The binder covers a largely helical patch on a bacterial anti-sigma factor antagonist, where nonpolar side chains lie among positively charged ones.

Target sequence: MEIQEKKINDIVVLRLSGRIDAFTSEKLEEEINSIMNTGQTKFIVNFEDVNYISSSGLRVFLGAYKTLLQNKGVLRFSAMPDPVLKIFALAGFDKIFGIYPTDQKAIEDFEEPAPHRRTG

Starting binder, 77 residues: PFLKKLTFEEMAKYLVEQAGKPDDTFEFPEEYLESLLKFSSEQIKELARRVREKGNHKNPAYRKILMMLSLFAEVNQ

In silico complex, binder last:
């Protein structure tokens, strides 16, 4: 599994490729936590080249979401392939997270109030 | 900012009700997420126990709710 990081203004875009399983989830968690520890609060995770996610991977993203929510941050997903989206849906995550067709659409919603978790 | 905070008992009643429905109409309101994330892992495990006890195991929502609670229990450790 490969992780490519880039930053667009104050938004971190993580492009993932390969499989997110029990082994690769540990690296993913470490990378995300490291970036959050530098104070970054706006994340887009691009799934275009991800072909599988395990429950360990789902846990990593839920943990990141919890941390970002506590720090008034935002976590969004982009370019999610249908097989992965079905796995998110089995866990109810399609109801929890903002999932966008492209990085561009996810970035545009940062410029407007996020439609998910509207709290005021 | 107001987000409706559910007590443990209100959340348990809601999840058991959703897991007991005869069809797959499970809705998880966004305002409940903050409450689930603040419950202890032990509270989440108790929610799961009640869902297993009183839910409809043939309903797809039953399995979705139990999988969701398992992930929250791990995160809330």
């Amino acid at each position: 599994m490969e992780i490519q990081e880039k930053k667009i203004n104050d938004i971190v875009v993580l492009r993932l490729s390969g499989r997110i399983d029990a082994f690769t989830s540990e690296k993913l968690e470490e990378e995300i936590n490291s970036i959050m520890n530098t104070g970054q609060t706006k994340f887009i995770v691009n799934f275009e080249d991800v072909n599988y996610i395990s429950s360990s991977g789902l846990r990593v993203f839920l943990g990141a979401y919890k941390t970002l929510l506590q720090n008034k941050g935002v976590l969004r997903f982009s370019a999610m392939p249908d097989p992965v989206l079905k796995i998110f849906a089995l866990a109810g995550f399609d109801k929890i997270f903002g999932i966008y067709p492209t990085d561009q659409k996810a970035i545009e919603d940062f410029e407007e109030p996020a439609p998910h978790r509207r709290t005021g | 900012p107001f987000l409706k905070k559910l007590t443990f008992e209100e959340m348990a009643k809601y999840l058991v009700e959703q897991a007991g429905k005869p069809d797959d109409t499970f809705e998880f309101p966004e305002e409940y997420l903050e409450s689930l994330l603040k419950f202890s892992s032990e509270q989440i495990k108790e929610l799961a126990r009640r869902v297993r006890e009183k839910g409809n195991h043939k309903n797809p929502a039953y399995r979705k709710i139990l999988m969701m609670l398992s992930l929250f229990a791990e995160v809330n450790q």

Every structure and outcome here comes from prediction, and none from measurement.

The binder's helix 4 lies across target L58, R59, L62, A91 and F93, while its helix 2 meets target Y65, K66 and I96. Each candidate makes one substitution in the running best, initially the starting binder.

## Aspartate at 76

Is binding preserved in the N76->D variant? No, it is predicted to fall. Binder N76, on helix 4, hydrogen-bonds to target K66. Aspartate might seem a natural partner for lysine, but this candidate cannot be placed reliably, so contacts do not explain the loss.

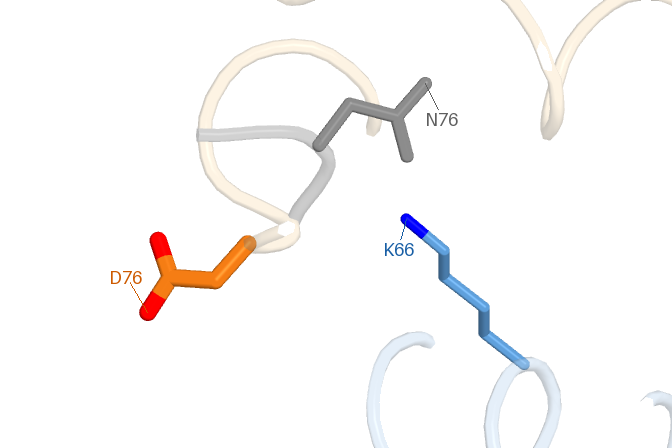
N76->D beside target K66, with the old side chain gray, the new one orange and target residues blue. Here and below, any dashes link polar atoms that lie close in one sampled model; some don't hold up in repeat predictions, and the text doesn't count them.

## Tryptophan at 71

Does L71->W reduce the binder's hold? Yes, the modelled hold is greatly reduced. Binder L71, on helix 4, nestles against target L58, R59 and F93. With tryptophan no dependable arrangement emerges, perhaps because its double ring is too bulky.

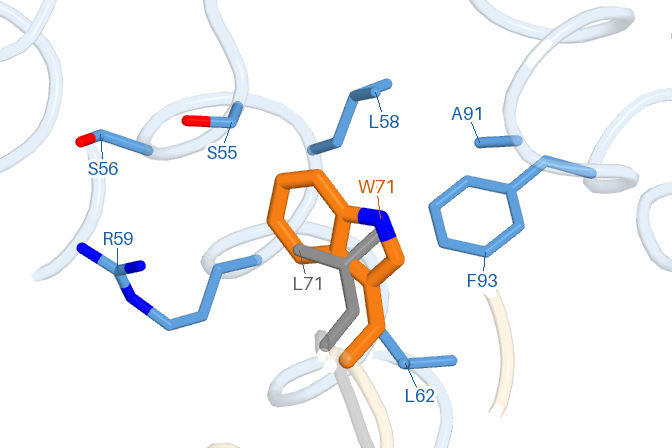
L71->W among target L58, R59, L62 and F93.

## Phenylalanine at 74

Can you tell me whether E74->F affects binding? It doesn't appear to in the prediction. On helix 4, binder E74 forms a salt bridge with target R59; phenylalanine loses the bridge but still lies against the arginine. Elsewhere, binder M68 gains target I96 and binder L71 loses target L58. The charge pair seems dispensable, but the substitution is not kept.

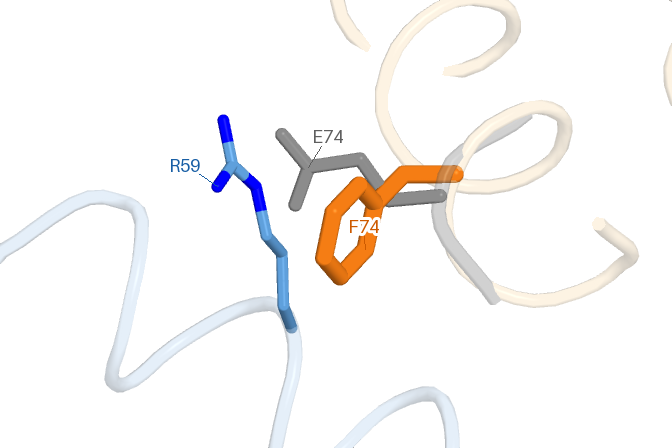
E74->F next to target R59.

## Aspartate at 30

Is E30->D tolerated without loss of affinity? Yes, computed affinity is about the same. Binder E30, on helix 2, only grazes target K95, and the shorter aspartate grazes target Y65 instead, while binder M68 again picks up target I96. Such faint contacts at position 30 probably contribute little, and glutamate stays.

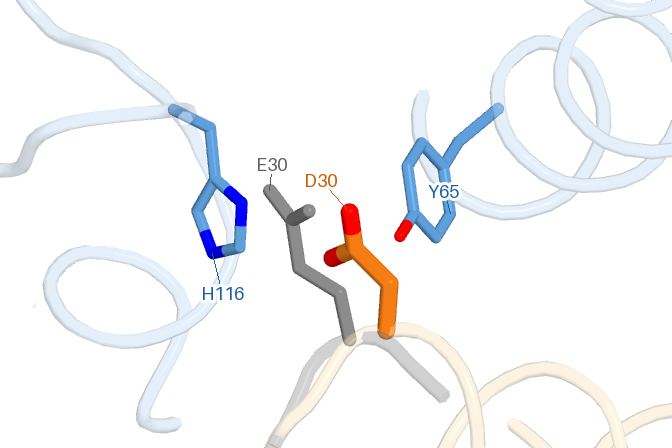
E30->D with target Y65 and H116.

## Lysine at 71

Tighter or looser binding after L71->K? Much looser, by prediction. Leucine's fit against target L58, R59 and F93 gives way to an uncertain complex. Lysine would put a positive charge among nonpolar groups and beside an arginine, both probably costly.

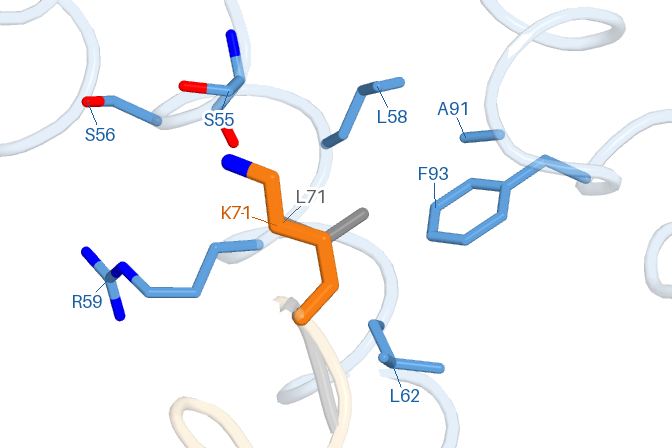
L71->K amid target L58, R59 and F93.

## Tryptophan at 76

Would N76->W help or hurt the interaction? It is expected to hurt badly. Where asparagine hydrogen-bonds to target K66, tryptophan yields no trustworthy placement. Since aspartate also loses ground, the site may prefer a small, neutral, polar side chain.

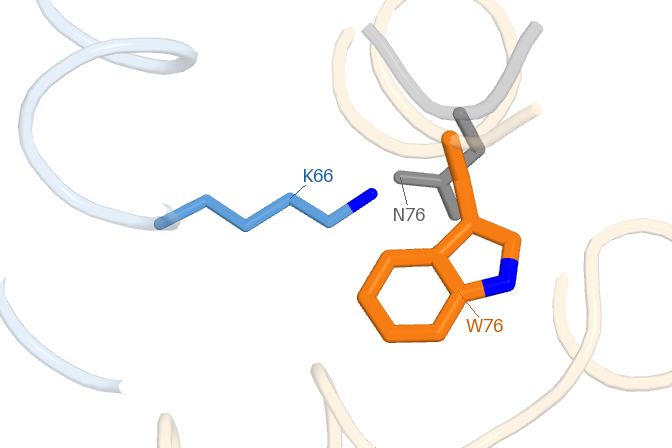
N76->W near target K66.

## Glutamate at 71

Does binding survive in the L71->E variant? No, predicted binding drops sharply. Glutamate could in principle pair with target R59, yet no convincing complex forms. Leucine also touches target L58 and F93, and stripping water from a charge beside them likely costs too much.

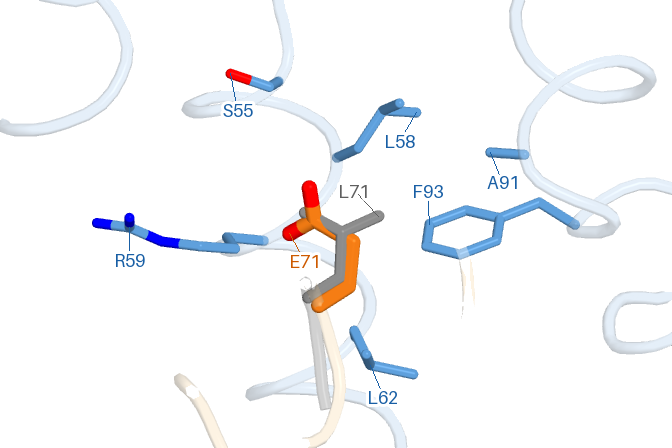
L71->E facing target L58, R59 and F93.

## Methionine at 64

May I ask whether K64->M weakens the hold? No, the computed hold is essentially unaffected. Binder K64, on helix 4, skims target A89, L90 and A91, whereas methionine settles onto target L90, A91 and G92. The added contact brings no clear benefit, so lysine remains.

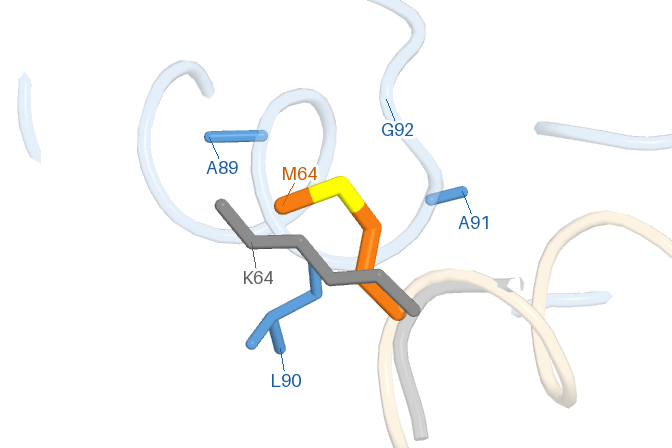
K64->M alongside target A89, L90, A91 and G92.

## Aspartate at 75

Does V75->D affect how the binder binds? It seems to: modelled binding weakens greatly. Binder V75, on helix 4, sits against target R59, L62 and G63, where glycine lets a neighbour approach closely. The candidate has no reliable placement, plausibly because this snug spot cannot accommodate a charge.

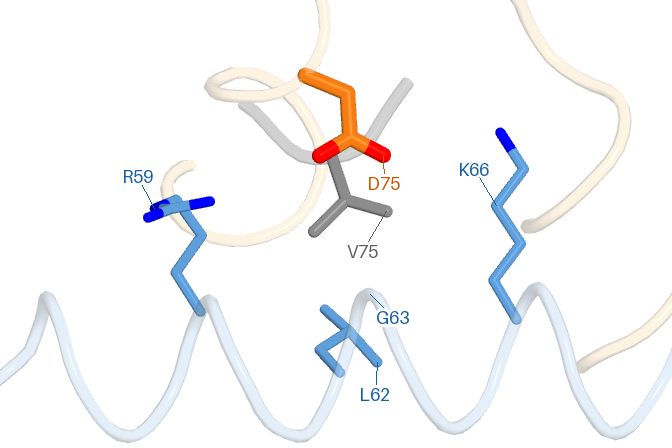
V75->D with target R59, L62, G63 and K66.

## Glutamate at 37

Is L37->E tolerated with affinity intact? No, predicted affinity falls. Binder L37, on helix 2, rests on target Y65 and K66 and makes a backbone hydrogen bond to the latter. Glutamate leaves the complex uncertain, suggesting that nonpolar packing matters more here than a possible charge pair with the lysine.

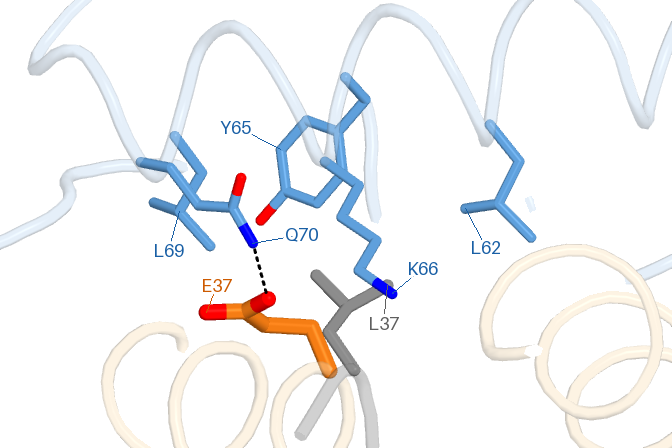
L37->E near target L62, Y65, K66 and L69.

## Alanine at 71

Is binding tighter or looser with L71->A? Far looser in the model, with no well-defined complex. Alanine adds neither charge nor bulk, so the likely trouble is the space it leaves where leucine meets target L58, R59 and F93.

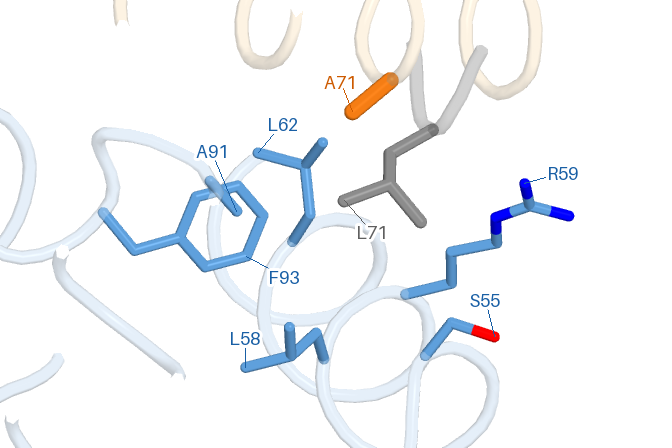
L71->A opposite target L58, R59 and F93.

## Histidine at 72

Would F72->H help or hurt? It hurts predicted binding. Binder F72, on helix 4, leans on target L62; the more polar histidine only brushes target A91 and F93. The binder shifts, and its L33, L71 and V75 lose their packing against target Y65, R59 and G63, respectively. Phenylalanine may therefore help seat both helices.

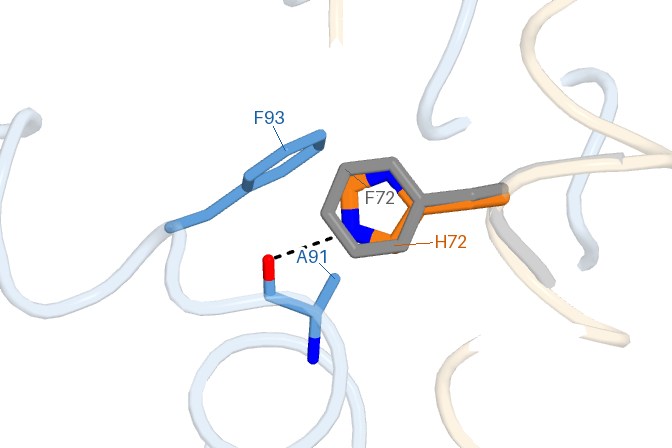
F72->H with target A91 and F93.

## Glutamine at 75

Is binding preserved with V75->Q? No, it is computed to be weaker, though less severely than with aspartate. Valine's close fit against target R59, L62 and G63 is replaced by no dependable arrangement. Even a neutral polar group seems less suitable than a compact nonpolar one.

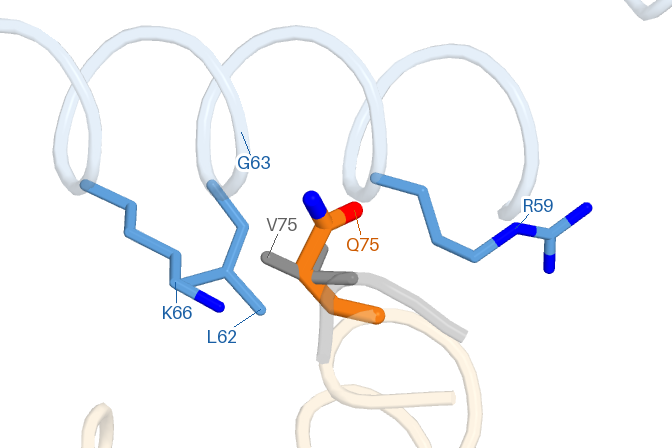
V75->Q beside target R59, L62, G63 and K66.

## Phenylalanine at 37

Does L37->F loosen the hold on the target? No, the predicted hold becomes much firmer. Phenylalanine keeps leucine's packing against target Y65 and K66 and also reaches target L62 and L69, although the backbone hydrogen bond is no longer seen. The broader ring probably covers this nonpolar surface more fully. This candidate becomes the running best.

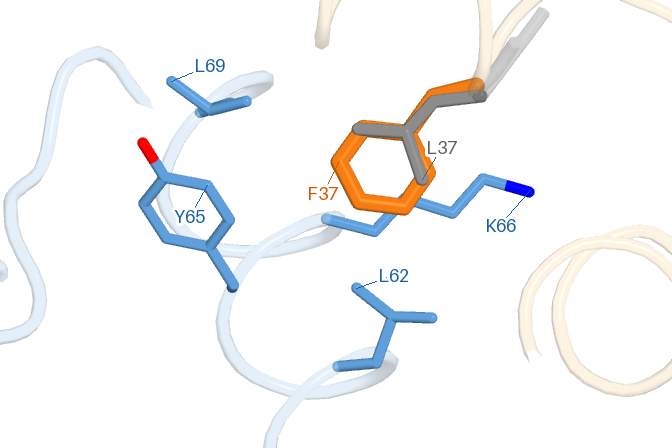
L37->F among target L62, Y65, K66 and L69.

## Serine at 3

Can you tell me whether L3->S changes binding? Apparently not: it is predicted to match the new running best. Binder position 3 lies in a loop, and neither side chain makes lasting contact with the target, which likely explains the indifference. Leucine stays.

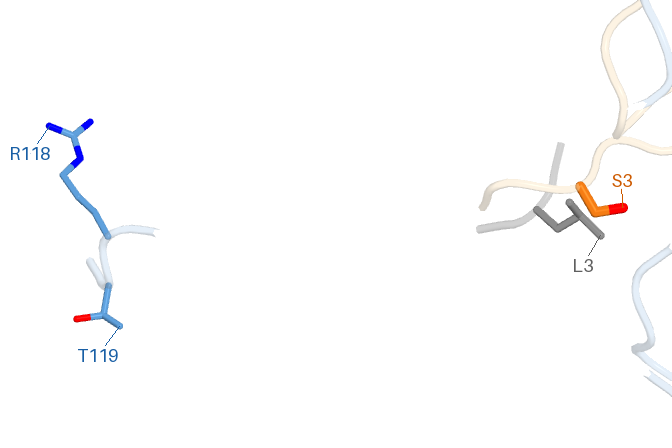
L3->S with target R118 and T119.

## Arginine at 1

Is P1->R tolerated without losing affinity? Yes, expected affinity hardly moves. At the tip of the binder's opening loop, neither proline nor arginine engages the target consistently, so the added charge seems to lack a partner. It is not carried forward.

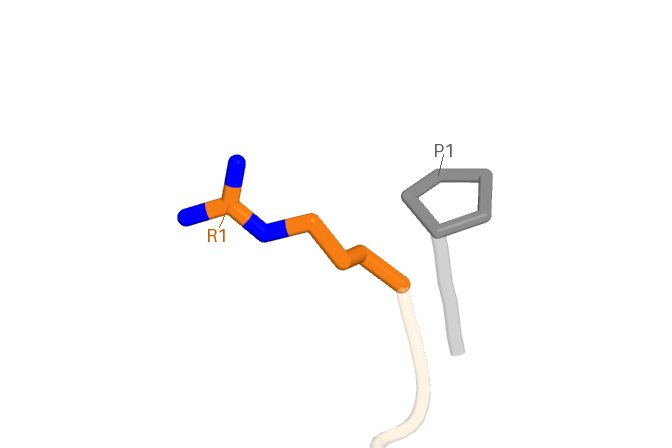
P1->R, with no target residue close enough to draw.

## Glutamate at 33

Tighter or looser after L33->E? Much looser, the prediction says. Binder L33, on helix 2, presses against target Y65 and I96. Glutamate still touches target Y65, adds a hydrogen bond to it and forms a salt bridge with target R117, which also gains a backbone hydrogen bond with binder F28. But the contact with target I96 is gone, and the polar bonds apparently cannot repay the lost nonpolar packing.

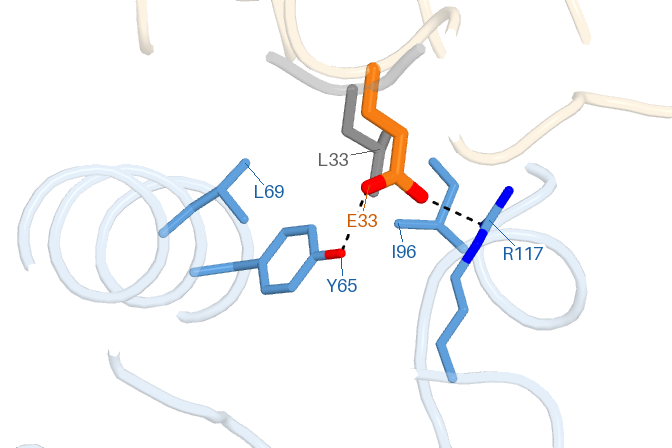
L33->E with target Y65, L69, I96 and R117.

## Tryptophan at 68

Would M68->W help or hurt the interaction? It hurts greatly in the model. Binder M68, on helix 4, lightly touches target A91 and I96, and tryptophan makes fuller contact with the latter. The contacts do not explain the loss, though crowding is possible.

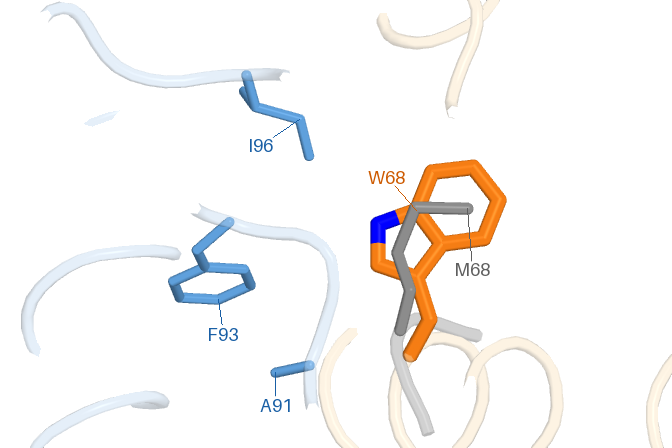
M68->W near target A91, F93 and I96.

## Phenylalanine at 71

Is binding preserved in the L71->F variant? Preserved and, by prediction, greatly improved. Phenylalanine retains leucine's contacts with target L58, R59 and F93 and adds target S55 and A91. Binder loop residues D24 and F26 also gain backbone hydrogen bonds to target K95, with F26 resting against it. A single ring plausibly fills more space than leucine or alanine, without tryptophan's bulk or the charge of lysine or glutamate. This candidate becomes the running best.

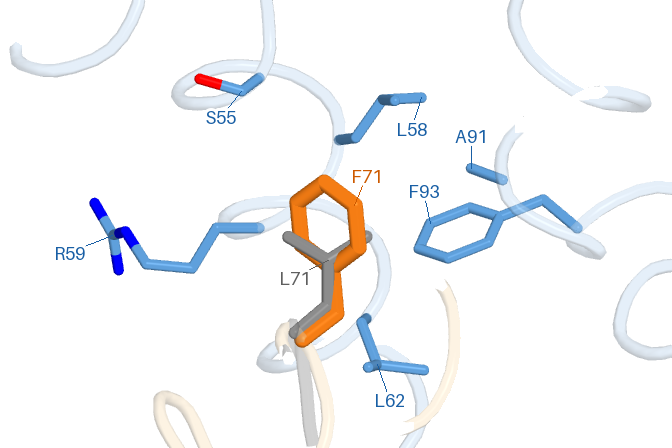
L71->F among target S55, L58, R59, A91 and F93.

## What this target wants

The best design overall carries L37->F and L71->F, and is predicted to bind far better than the start, with a confidently modelled interface.

Final sequence: PFLKKLTFEEMAKYLVEQAGKPDDTFEFPEEYLESLFKFSSEQIKELARRVREKGNHKNPAYRKILMMLSFFAEVNQ

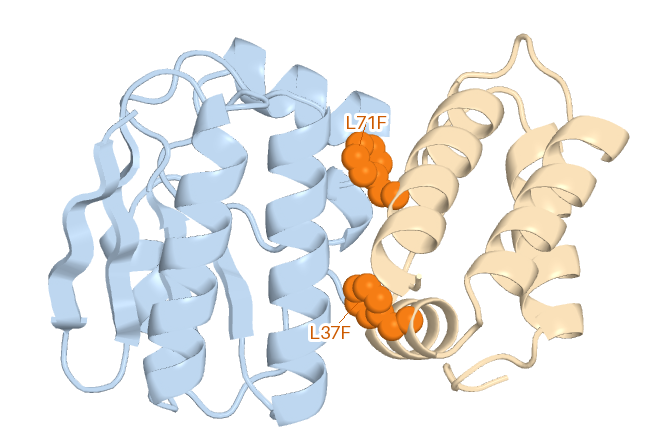
The final complex, with the target pale blue, the binder pale orange and the side chains from L37->F and L71->F as orange spheres.

The predictions favor well-fitted nonpolar side chains on two binder helices. Helix 2 does best with phenylalanine at 37, spanning target L62, Y65, K66 and L69, and leucine at 33, against target Y65 and I96. Helix 4 does best with phenylalanine at 71, beside target L58 and F93, phenylalanine at 72, on target L62, and compact valine at 75, over target G63. Neutral asparagine at binder position 76 is the preferred partner for target K66 among those tried.

Binder positions 1, 3, 30, 64 and 74 each accept the one substitution tested, with no predicted gain. The predictions argue against the charges tried at binder positions 33, 37, 71, 75 and 76, even with an opposite charge nearby. They also disfavor polar replacements at 72 and 75, a very small side chain at 71, and tryptophan at 68, 71 or 76.